The surface this nanobody covers on p18, a protein from Myxoctovirus, is assembled from helices, strands and the loops between them. It mixes aromatic and aliphatic side chains with small polar ones and a few charges.

The target sequence: MTCIGIHVTASGMRTATKALRLDASEVQRVANLRWAKGRGLADFTGPVEDYLLKSARLFHTTPRLHGRQVWWFGPSKCGSMALVYVELLSRPLWERHLAELAAAQS

The starting nanobody, 117 residues long: QVQLQESGGGLVEAGGSLRLSCLGSGLTSSLIFEGWFRQAPGKEREFVASILVDDGVPNYADSVKGRFTISRDNAKNTVYLQMSSLKPEDTAVYYCAGAVFGRFTVWGQGTQVTVSS

The two are predicted to dock like this:
């Protein structure tokens, strides 16, 4: 075991491959990328922020988003983060986010 | 569906220990997380600990870290909460919970833990 990058748990592997149809060989690299570059909680407002905060509190996890992909990370024993699970943000929540962005630009 | 049943609650003196058990039945293979929450009278339910069902990776609330240990026996579909160094503020009804798709949607009936000073 190494703690150089994100630790991919079995549930993280399973949900990433199921939700995103990623090859298992790609999940480690993408998890590292999403942790480093994904959008955080501060990038969202309204119902999406509410959902993310509630989920983060319930699981003691941190979200990183790429589009509708929500990559959920938790602490690991070696001090790096662990990928715990991946989901797609629901279409209604995502559409509310896009509408809020459009309103803020006007 | 998944059903969860807690046991092991009771009365214990401060500084003491207690082990809670949560037996799962039904479609337990659908669970991503299992965990423990607690609720004291007049307060909101709060997170205590969770465990990733597949890997056994635990997470703890800061208030219990170092005192409580969550573990799972996959063969018995049972999750345990080993509580040590108990304080009166740990007094609450403890609920076992299960998460299928990123939220806890399955709940047990609760077991009372009372810590006397």

Residues are numbered sequentially along each chain, with no antibody numbering scheme. Each candidate adds one mutation to the parent sequence, meaning the best design so far. All the structures and effects described here are computed predictions about the interface, and none has been measured.

Problem: Ile32, in the binder's CDR1, grazes the target's Ser11, Arg14 and Thr15. What happens on mutating isoleucine 32 to proline?

Solution: The mutation is expected to reduce affinity, and the complex can no longer be modelled with confidence. Proline restricts the backbone and removes its amide hydrogen, which may disturb the loop.

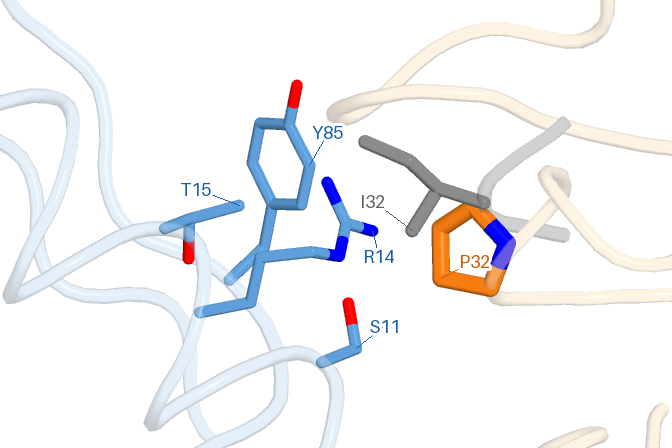
Isoleucine 32 to proline near the target's Ser11, Arg14, Thr15 and Tyr85, with the old side chain in gray, the new one in orange and target residues in blue. Each close-up shows one of several predicted models, with close polar atoms joined by dashes; only those that persist from model to model count as bonds in the text.

Problem: Next door, the binder's Phe33 rests against the target's Phe59, Val84 and Tyr85. How does phenylalanine 33 to arginine fare?

Solution: A large drop in affinity is expected. No reliable binding position emerges, plausibly because a charged group is a poor partner for this hydrophobic cluster.

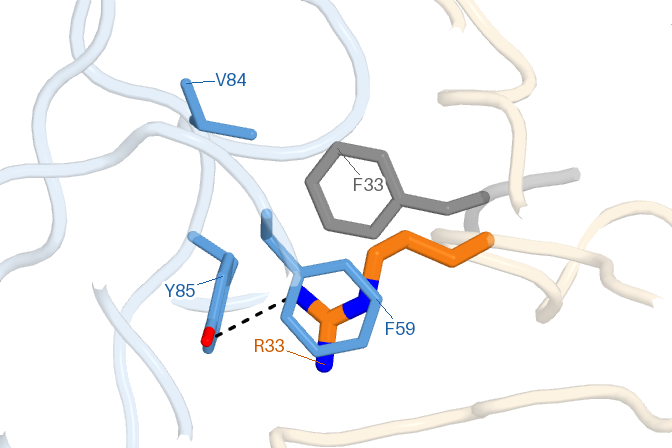
Phenylalanine 33 to arginine, with the target's Phe59, Val84 and Tyr85.

Problem: In CDR2, Leu52 lies against the target's Thr9 and Val84. What does leucine 52 to tryptophan do?

Solution: It is expected to reduce affinity. The binder's placement becomes uncertain, and one possible reason is that the broad indole ring needs more room than leucine's site offers.

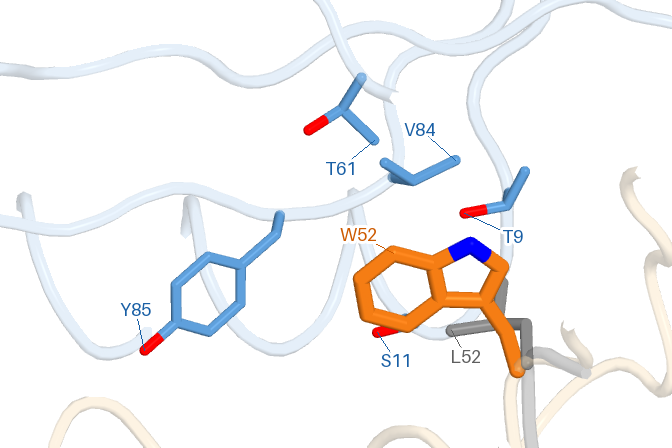
Leucine 52 to tryptophan, with the target's Thr9, Ser11, Thr61, Val84 and Tyr85.

Problem: In CDR3, Phe104 contacts the target's Leu58 and Phe59. What follows from phenylalanine 104 to lysine?

Solution: Expected affinity stays about the same, so the parent sequence is kept. The lysine finds no stable partner, and the binder shifts. Its Thr105 and Trp107 now meet the target's Leu58, while its Asp55 hydrogen-bonds to the backbone of the target's Ser11. These contacts may compensate for the missing ring.

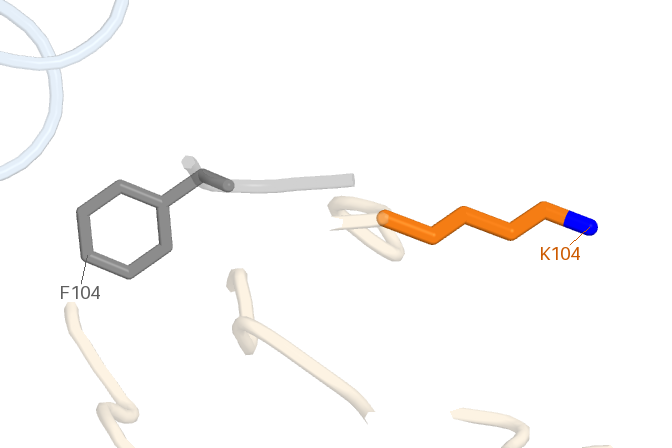
Phenylalanine 104 to lysine, with the old binder overlaid on the new pose and no target residue near enough to draw.

Problem: Phe101, also in CDR3, only brushes the target's Glu87. What is the effect of phenylalanine 101 to glycine?

Solution: This mutation is expected to enhance affinity, and the candidate becomes the parent sequence. Gly101 lightly touches the target's Phe59 and Tyr85. Elsewhere, the backbone of the binder's Ser29 hydrogen-bonds to the target's Arg14, and its framework Phe47 reaches the target's Leu58. Trading an underused ring for a flexible residue may let the binder settle better.

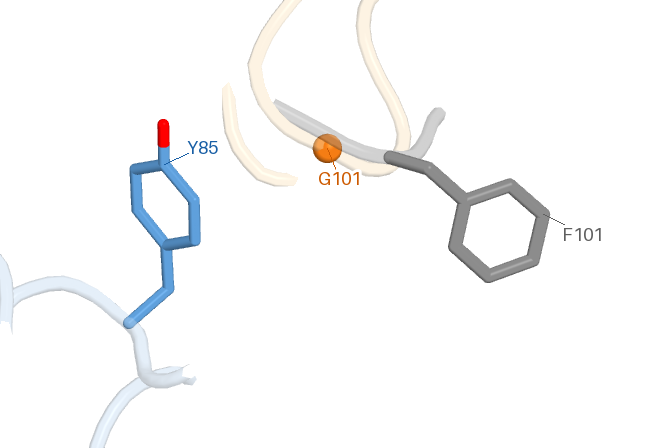
Phenylalanine 101 to glycine, beside the target's Tyr85.

Problem: The binder's Phe33 sits on the target's Phe59, Val84 and Tyr85. What comes of phenylalanine 33 to methionine?

Solution: The mutation is expected to reduce affinity sharply, and it yields no trustworthy model of the complex. Since methionine is nonpolar, charge alone is unlikely to explain the arginine result. The position seems to need the flat, rigid shape of a ring.

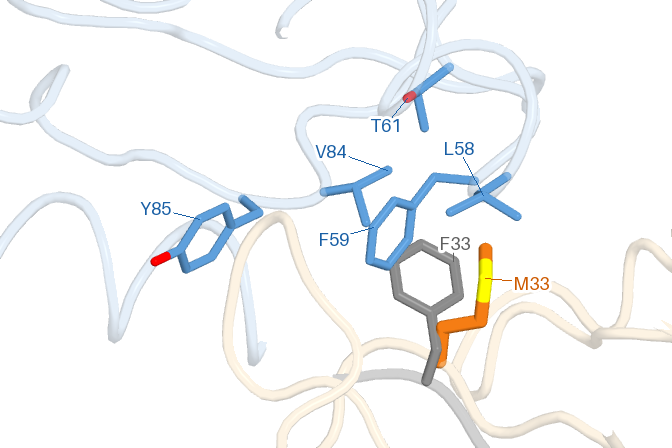
Phenylalanine 33 to methionine, with the target's Leu58, Phe59, Thr61, Val84 and Tyr85.

Problem: The binder's Gly101 skims the target's Phe59 and Tyr85. How does glycine 101 to serine compare?

Solution: Affinity is expected to fall. The prediction does not settle on a dependable arrangement, so there are no contacts to explain why.

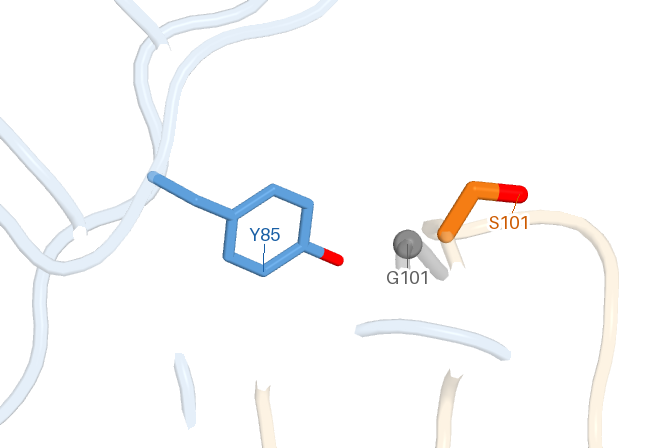
Glycine 101 to serine, beside the target's Tyr85.

Problem: The binder's Phe104 covers the target's Leu58 and Phe59. What happens with phenylalanine 104 to tryptophan?

Solution: The larger ring is expected to reduce affinity. It keeps both partners, but the binder's Phe33 loses touch with the target's Tyr85. The added bulk may nudge neighboring packing out of place.

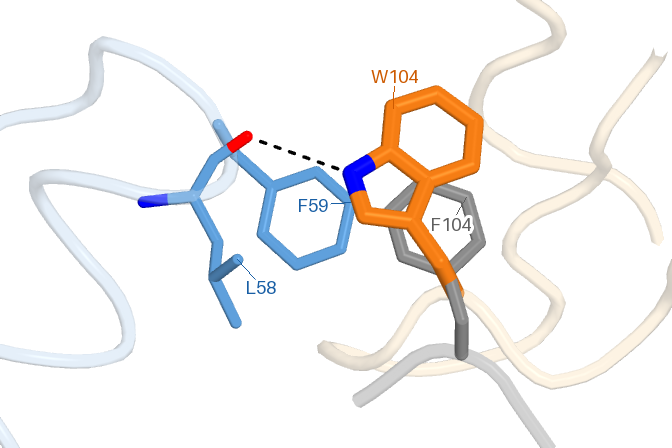
Phenylalanine 104 to tryptophan, with the target's Leu58 and Phe59.

Problem: At that same contact with the target's Leu58 and Phe59, what about phenylalanine 104 to methionine?

Solution: Here too, reduced affinity is expected. Met104 reaches Phe59 but not Leu58, although the binder's Phe47 gains contact with the target's His60. The slimmer chain probably covers the patch less well, without the compensating shift seen with lysine.

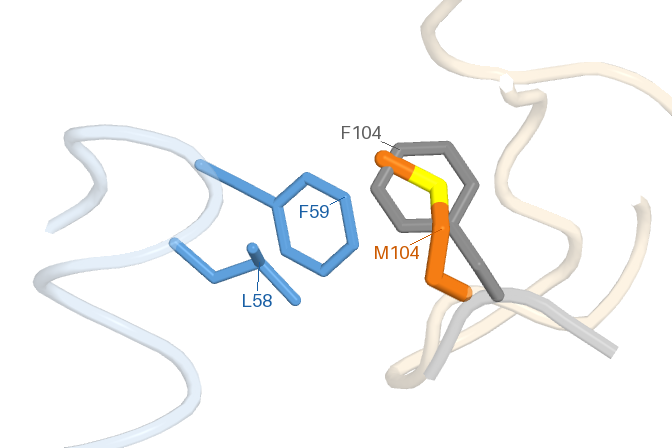
Phenylalanine 104 to methionine, with the target's Leu58 and Phe59.

Problem: Arg103, in CDR3, makes glancing contact with the target's Tyr51 and Phe59. Does arginine 103 to lysine make a difference?

Solution: Little change in affinity is expected, and the parent sequence stands. Lys103 just brushes Phe59. Both residues are long and positively charged, and neither appears to contribute much to the interface.

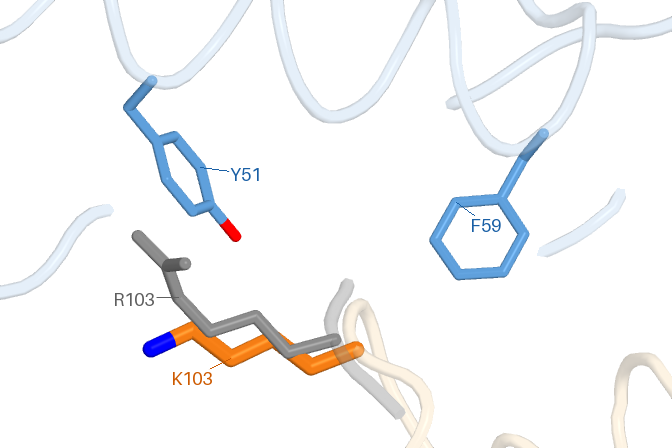
Arginine 103 to lysine, with the target's Tyr51 and Phe59.

Problem: In the parent sequence, Asp55 of CDR2 hydrogen-bonds through its backbone to the target's Lys77. What does aspartate 55 to leucine bring?

Solution: Enhanced affinity is expected, and Leu55 joins Gly101 in the parent sequence. The leucine nestles against the target's His7 and Thr9, and the binder's Asn59 gains a hydrogen bond to the backbone of the target's Arg57. A histidine ring and a threonine methyl group offer surfaces that likely suit leucine better than a carboxylate, which is costly to strip of water.

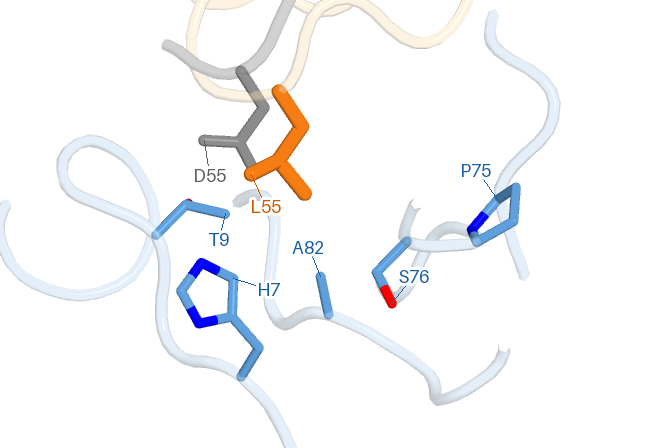
Aspartate 55 to leucine, with the target's His7, Thr9, Pro75, Ser76 and Ala82.

Problem: The binder's Asp54 now lies against the target's Thr9, hydrogen-bonding to Thr9 and Ser11 and to the backbone of Ala10 and Ser11. What is the result of aspartate 54 to valine?

Solution: The swap is expected to reduce affinity. Valine still touches Thr9, but its side chain cannot form hydrogen bonds, and their loss is the likely cost. Adjacent aspartates can have very different jobs.

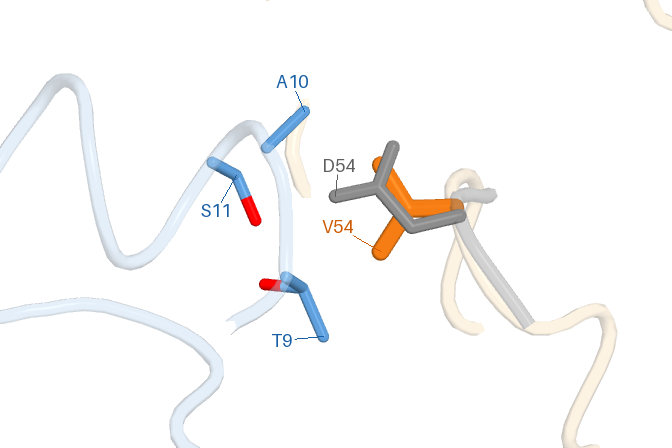
Aspartate 54 to valine, with the target's Thr9, Ala10 and Ser11.

Problem: The binder's Leu55 leans on the target's His7 and Thr9. How does leucine 55 to phenylalanine perform?

Solution: Affinity is expected to decline. Yet Phe55 keeps both partners, adds the target's Ser76 and Ala82, and hydrogen-bonds through its backbone to Lys77. The contacts do not explain the result, a reminder that touching more of the target need not mean fitting it better.

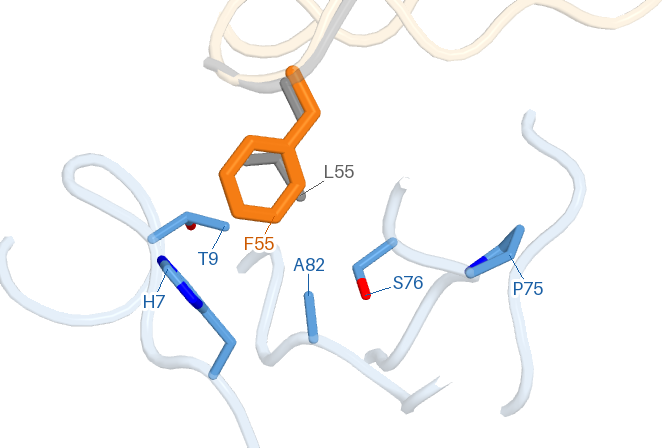
Leucine 55 to phenylalanine, with the target's His7, Thr9, Pro75, Ser76 and Ala82.

Problem: With the binder's Phe104 still on the target's Leu58 and Phe59, what does phenylalanine 104 to tyrosine do?

Solution: It leaves expected affinity essentially unchanged and is not carried forward. Tyrosine keeps both contacts, probably because its ring matches phenylalanine's. The binder's Phe47 does lose the target's Leu58, and its Asn59 loses hydrogen bonds to the backbone of the target's Arg57 and Leu58, at no evident net cost.

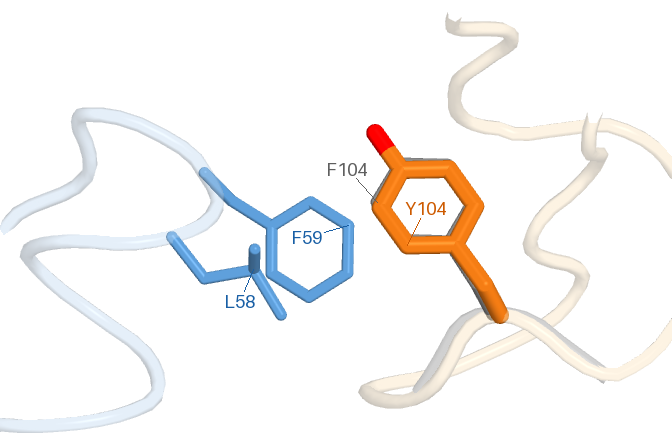
Phenylalanine 104 to tyrosine, with the target's Leu58 and Phe59.

Problem: Gly102, in CDR3, makes only faint contact with the target's Ser55, Phe59 and Tyr85. What happens on changing glycine 102 to phenylalanine?

Solution: This is expected to reduce affinity. The ring presses against the target's Ser55, Phe59, Thr61, Trp72 and Tyr85. Meanwhile the binder's Phe33 loses Tyr85, and its Asn59 loses the hydrogen bonds to the backbone of the target's Arg57 and Leu58. A rigid ring may fit this space too awkwardly to repay those losses.

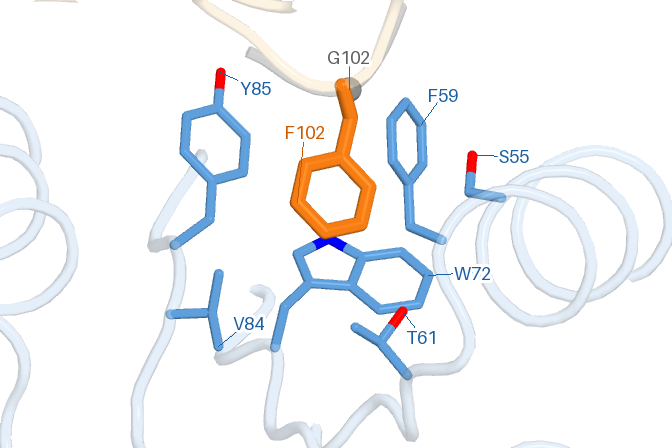
Glycine 102 to phenylalanine, with the target's Ser55, Phe59, Thr61, Trp72, Val84 and Tyr85.

Problem: The binder's Gly101 remains in light contact with the target's Phe59 and Tyr85. What about glycine 101 to glutamine?

Solution: No real change in affinity is expected, so glycine stays. Gln101 merely grazes Tyr85. Because glutamine is tolerated where the smaller serine is not, size alone cannot explain this position's preferences.

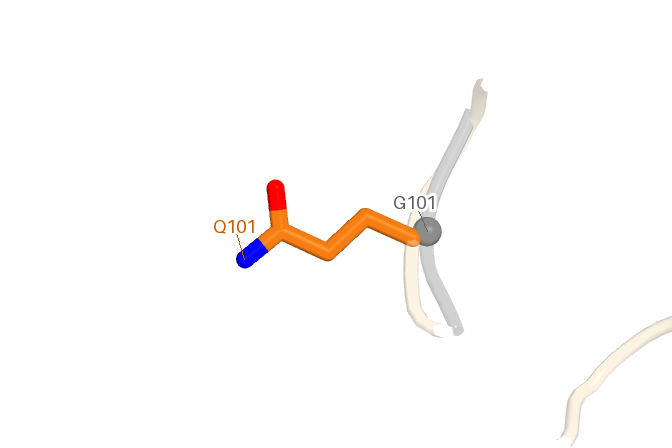
Glycine 101 to glutamine, with no target residue near enough to draw.

Problem: The binder's Ile32 now rests on the target's Ser11 and Tyr85. What is the effect of isoleucine 32 to valine?

Solution: Expected affinity holds roughly level, and the parent sequence keeps isoleucine. Valine makes the same contacts. It preserves the branched, nonpolar shape without proline's backbone constraint, which may be all this position needs.

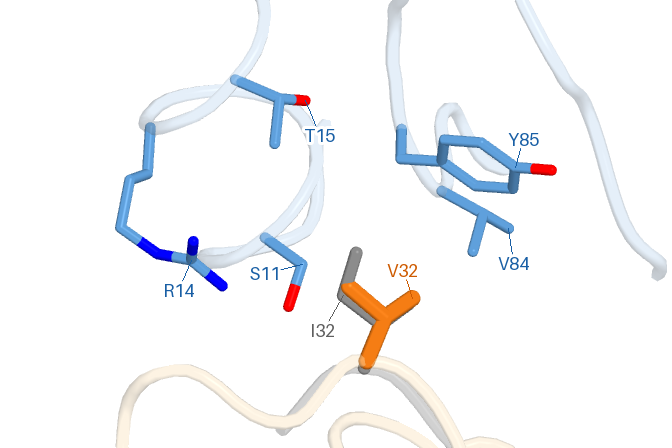
Isoleucine 32 to valine, with the target's Ser11, Arg14, Thr15, Val84 and Tyr85.

Problem: The binder's Gly102 sits at the edge of contact with the target's Ser55, Phe59 and Tyr85. How does glycine 102 to methionine fare?

Solution: Methionine is expected to enhance affinity, and it enters the parent sequence. Its side chain lies against the target's Phe59, Thr61, Trp72 and Tyr85, and its backbone hydrogen-bonds to Ser55. The binder's Phe33 and Asn59 give up the same contacts as with phenylalanine here, so those losses cannot account for the difference. More likely, the flexible chain adapts to the aromatic walls while leaving the backbone placed for the new bond.

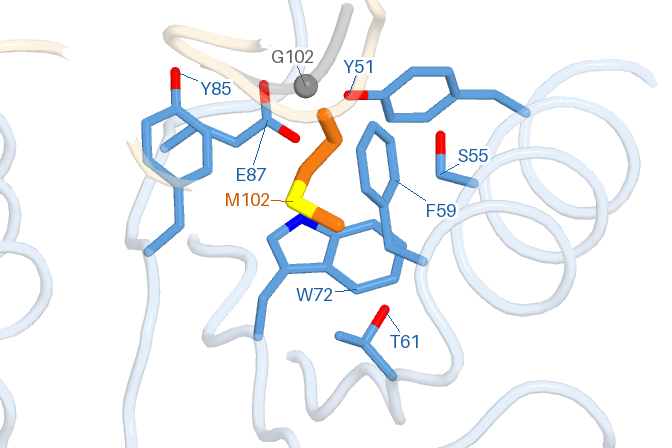
Glycine 102 to methionine, with the target's Tyr51, Ser55, Phe59, Thr61, Trp72, Tyr85 and Glu87.

Problem: Val57, in CDR2, lies along the target's Lys77. What follows from valine 57 to proline?

Solution: A steep reduction in affinity is expected. The proline contacts the target's Pro75 instead, and the binder's Met102 gains packing on the target's Ser55, but its Asp54 loses the hydrogen bond to the target's Thr9. Proline may reshape CDR2 enough to unsettle its polar contacts.

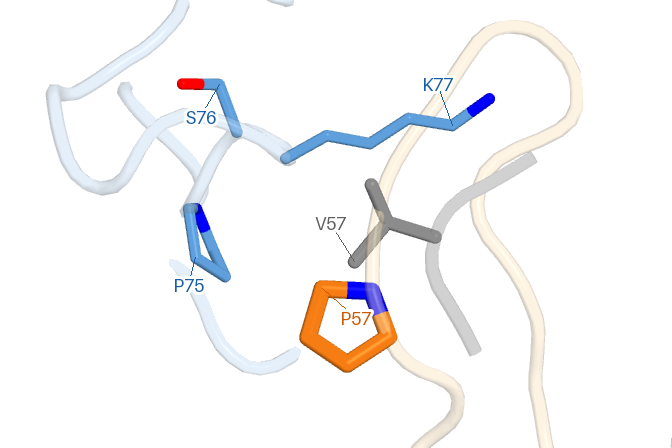
Valine 57 to proline, with the target's Pro75, Ser76 and Lys77.

The best design overall carries phenylalanine 101 to glycine, aspartate 55 to leucine and glycine 102 to methionine. Its interface is modelled with confidence, and its predicted affinity is far better than that of the starting nanobody.

The final sequence: QVQLQESGGGLVEAGGSLRLSCLGSGLTSSLIFEGWFRQAPGKEREFVASILVDLGVPNYADSVKGRFTISRDNAKNTVYLQMSSLKPEDTAVYYCAGAVGMRFTVWGQGTQVTVSS

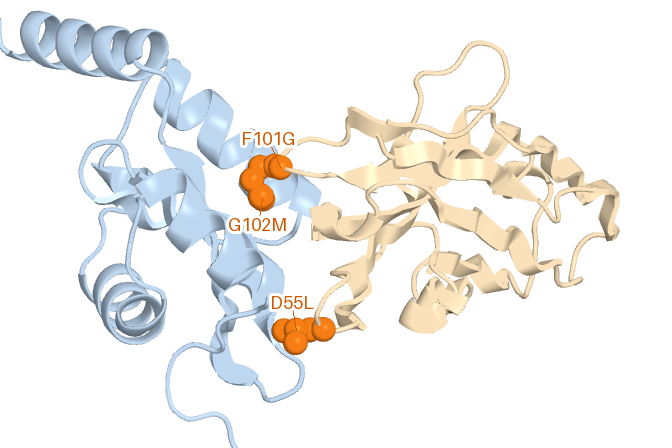
The whole final complex, with the target in pale blue, the binder in pale orange and side chains that differ from the start as orange spheres.

What does p18 want from a binder? The predictions favor nonpolar packing around the target's Phe59, which the binder surrounds with Phe33, Ala99, Met102 and Phe104. Position 33 does best with its phenylalanine ring. Position 102 favors flexible methionine, reaching toward the target's Trp72 and Tyr85, with glycine or glutamine beside it at 101. Position 104 takes phenylalanine or tyrosine, while lysine keeps pace only in a shifted pose, and position 32 accepts isoleucine or valine.

In CDR2, the predictions favor aspartate at 54 for hydrogen bonds to the target's Thr9, Ala10 and Ser11. Around it belong moderately sized aliphatic side chains: Leu52 on the target's Val84, Leu55 on its His7 and Thr9, and Val57 on its Lys77.

The same predictions argue against proline at binder positions 32 and 57, arginine or methionine at 33, valine at 54, serine at 101 and methionine at 104. They also discourage adding aromatic bulk, whether tryptophan at 52 and 104 or phenylalanine at 55 and 102.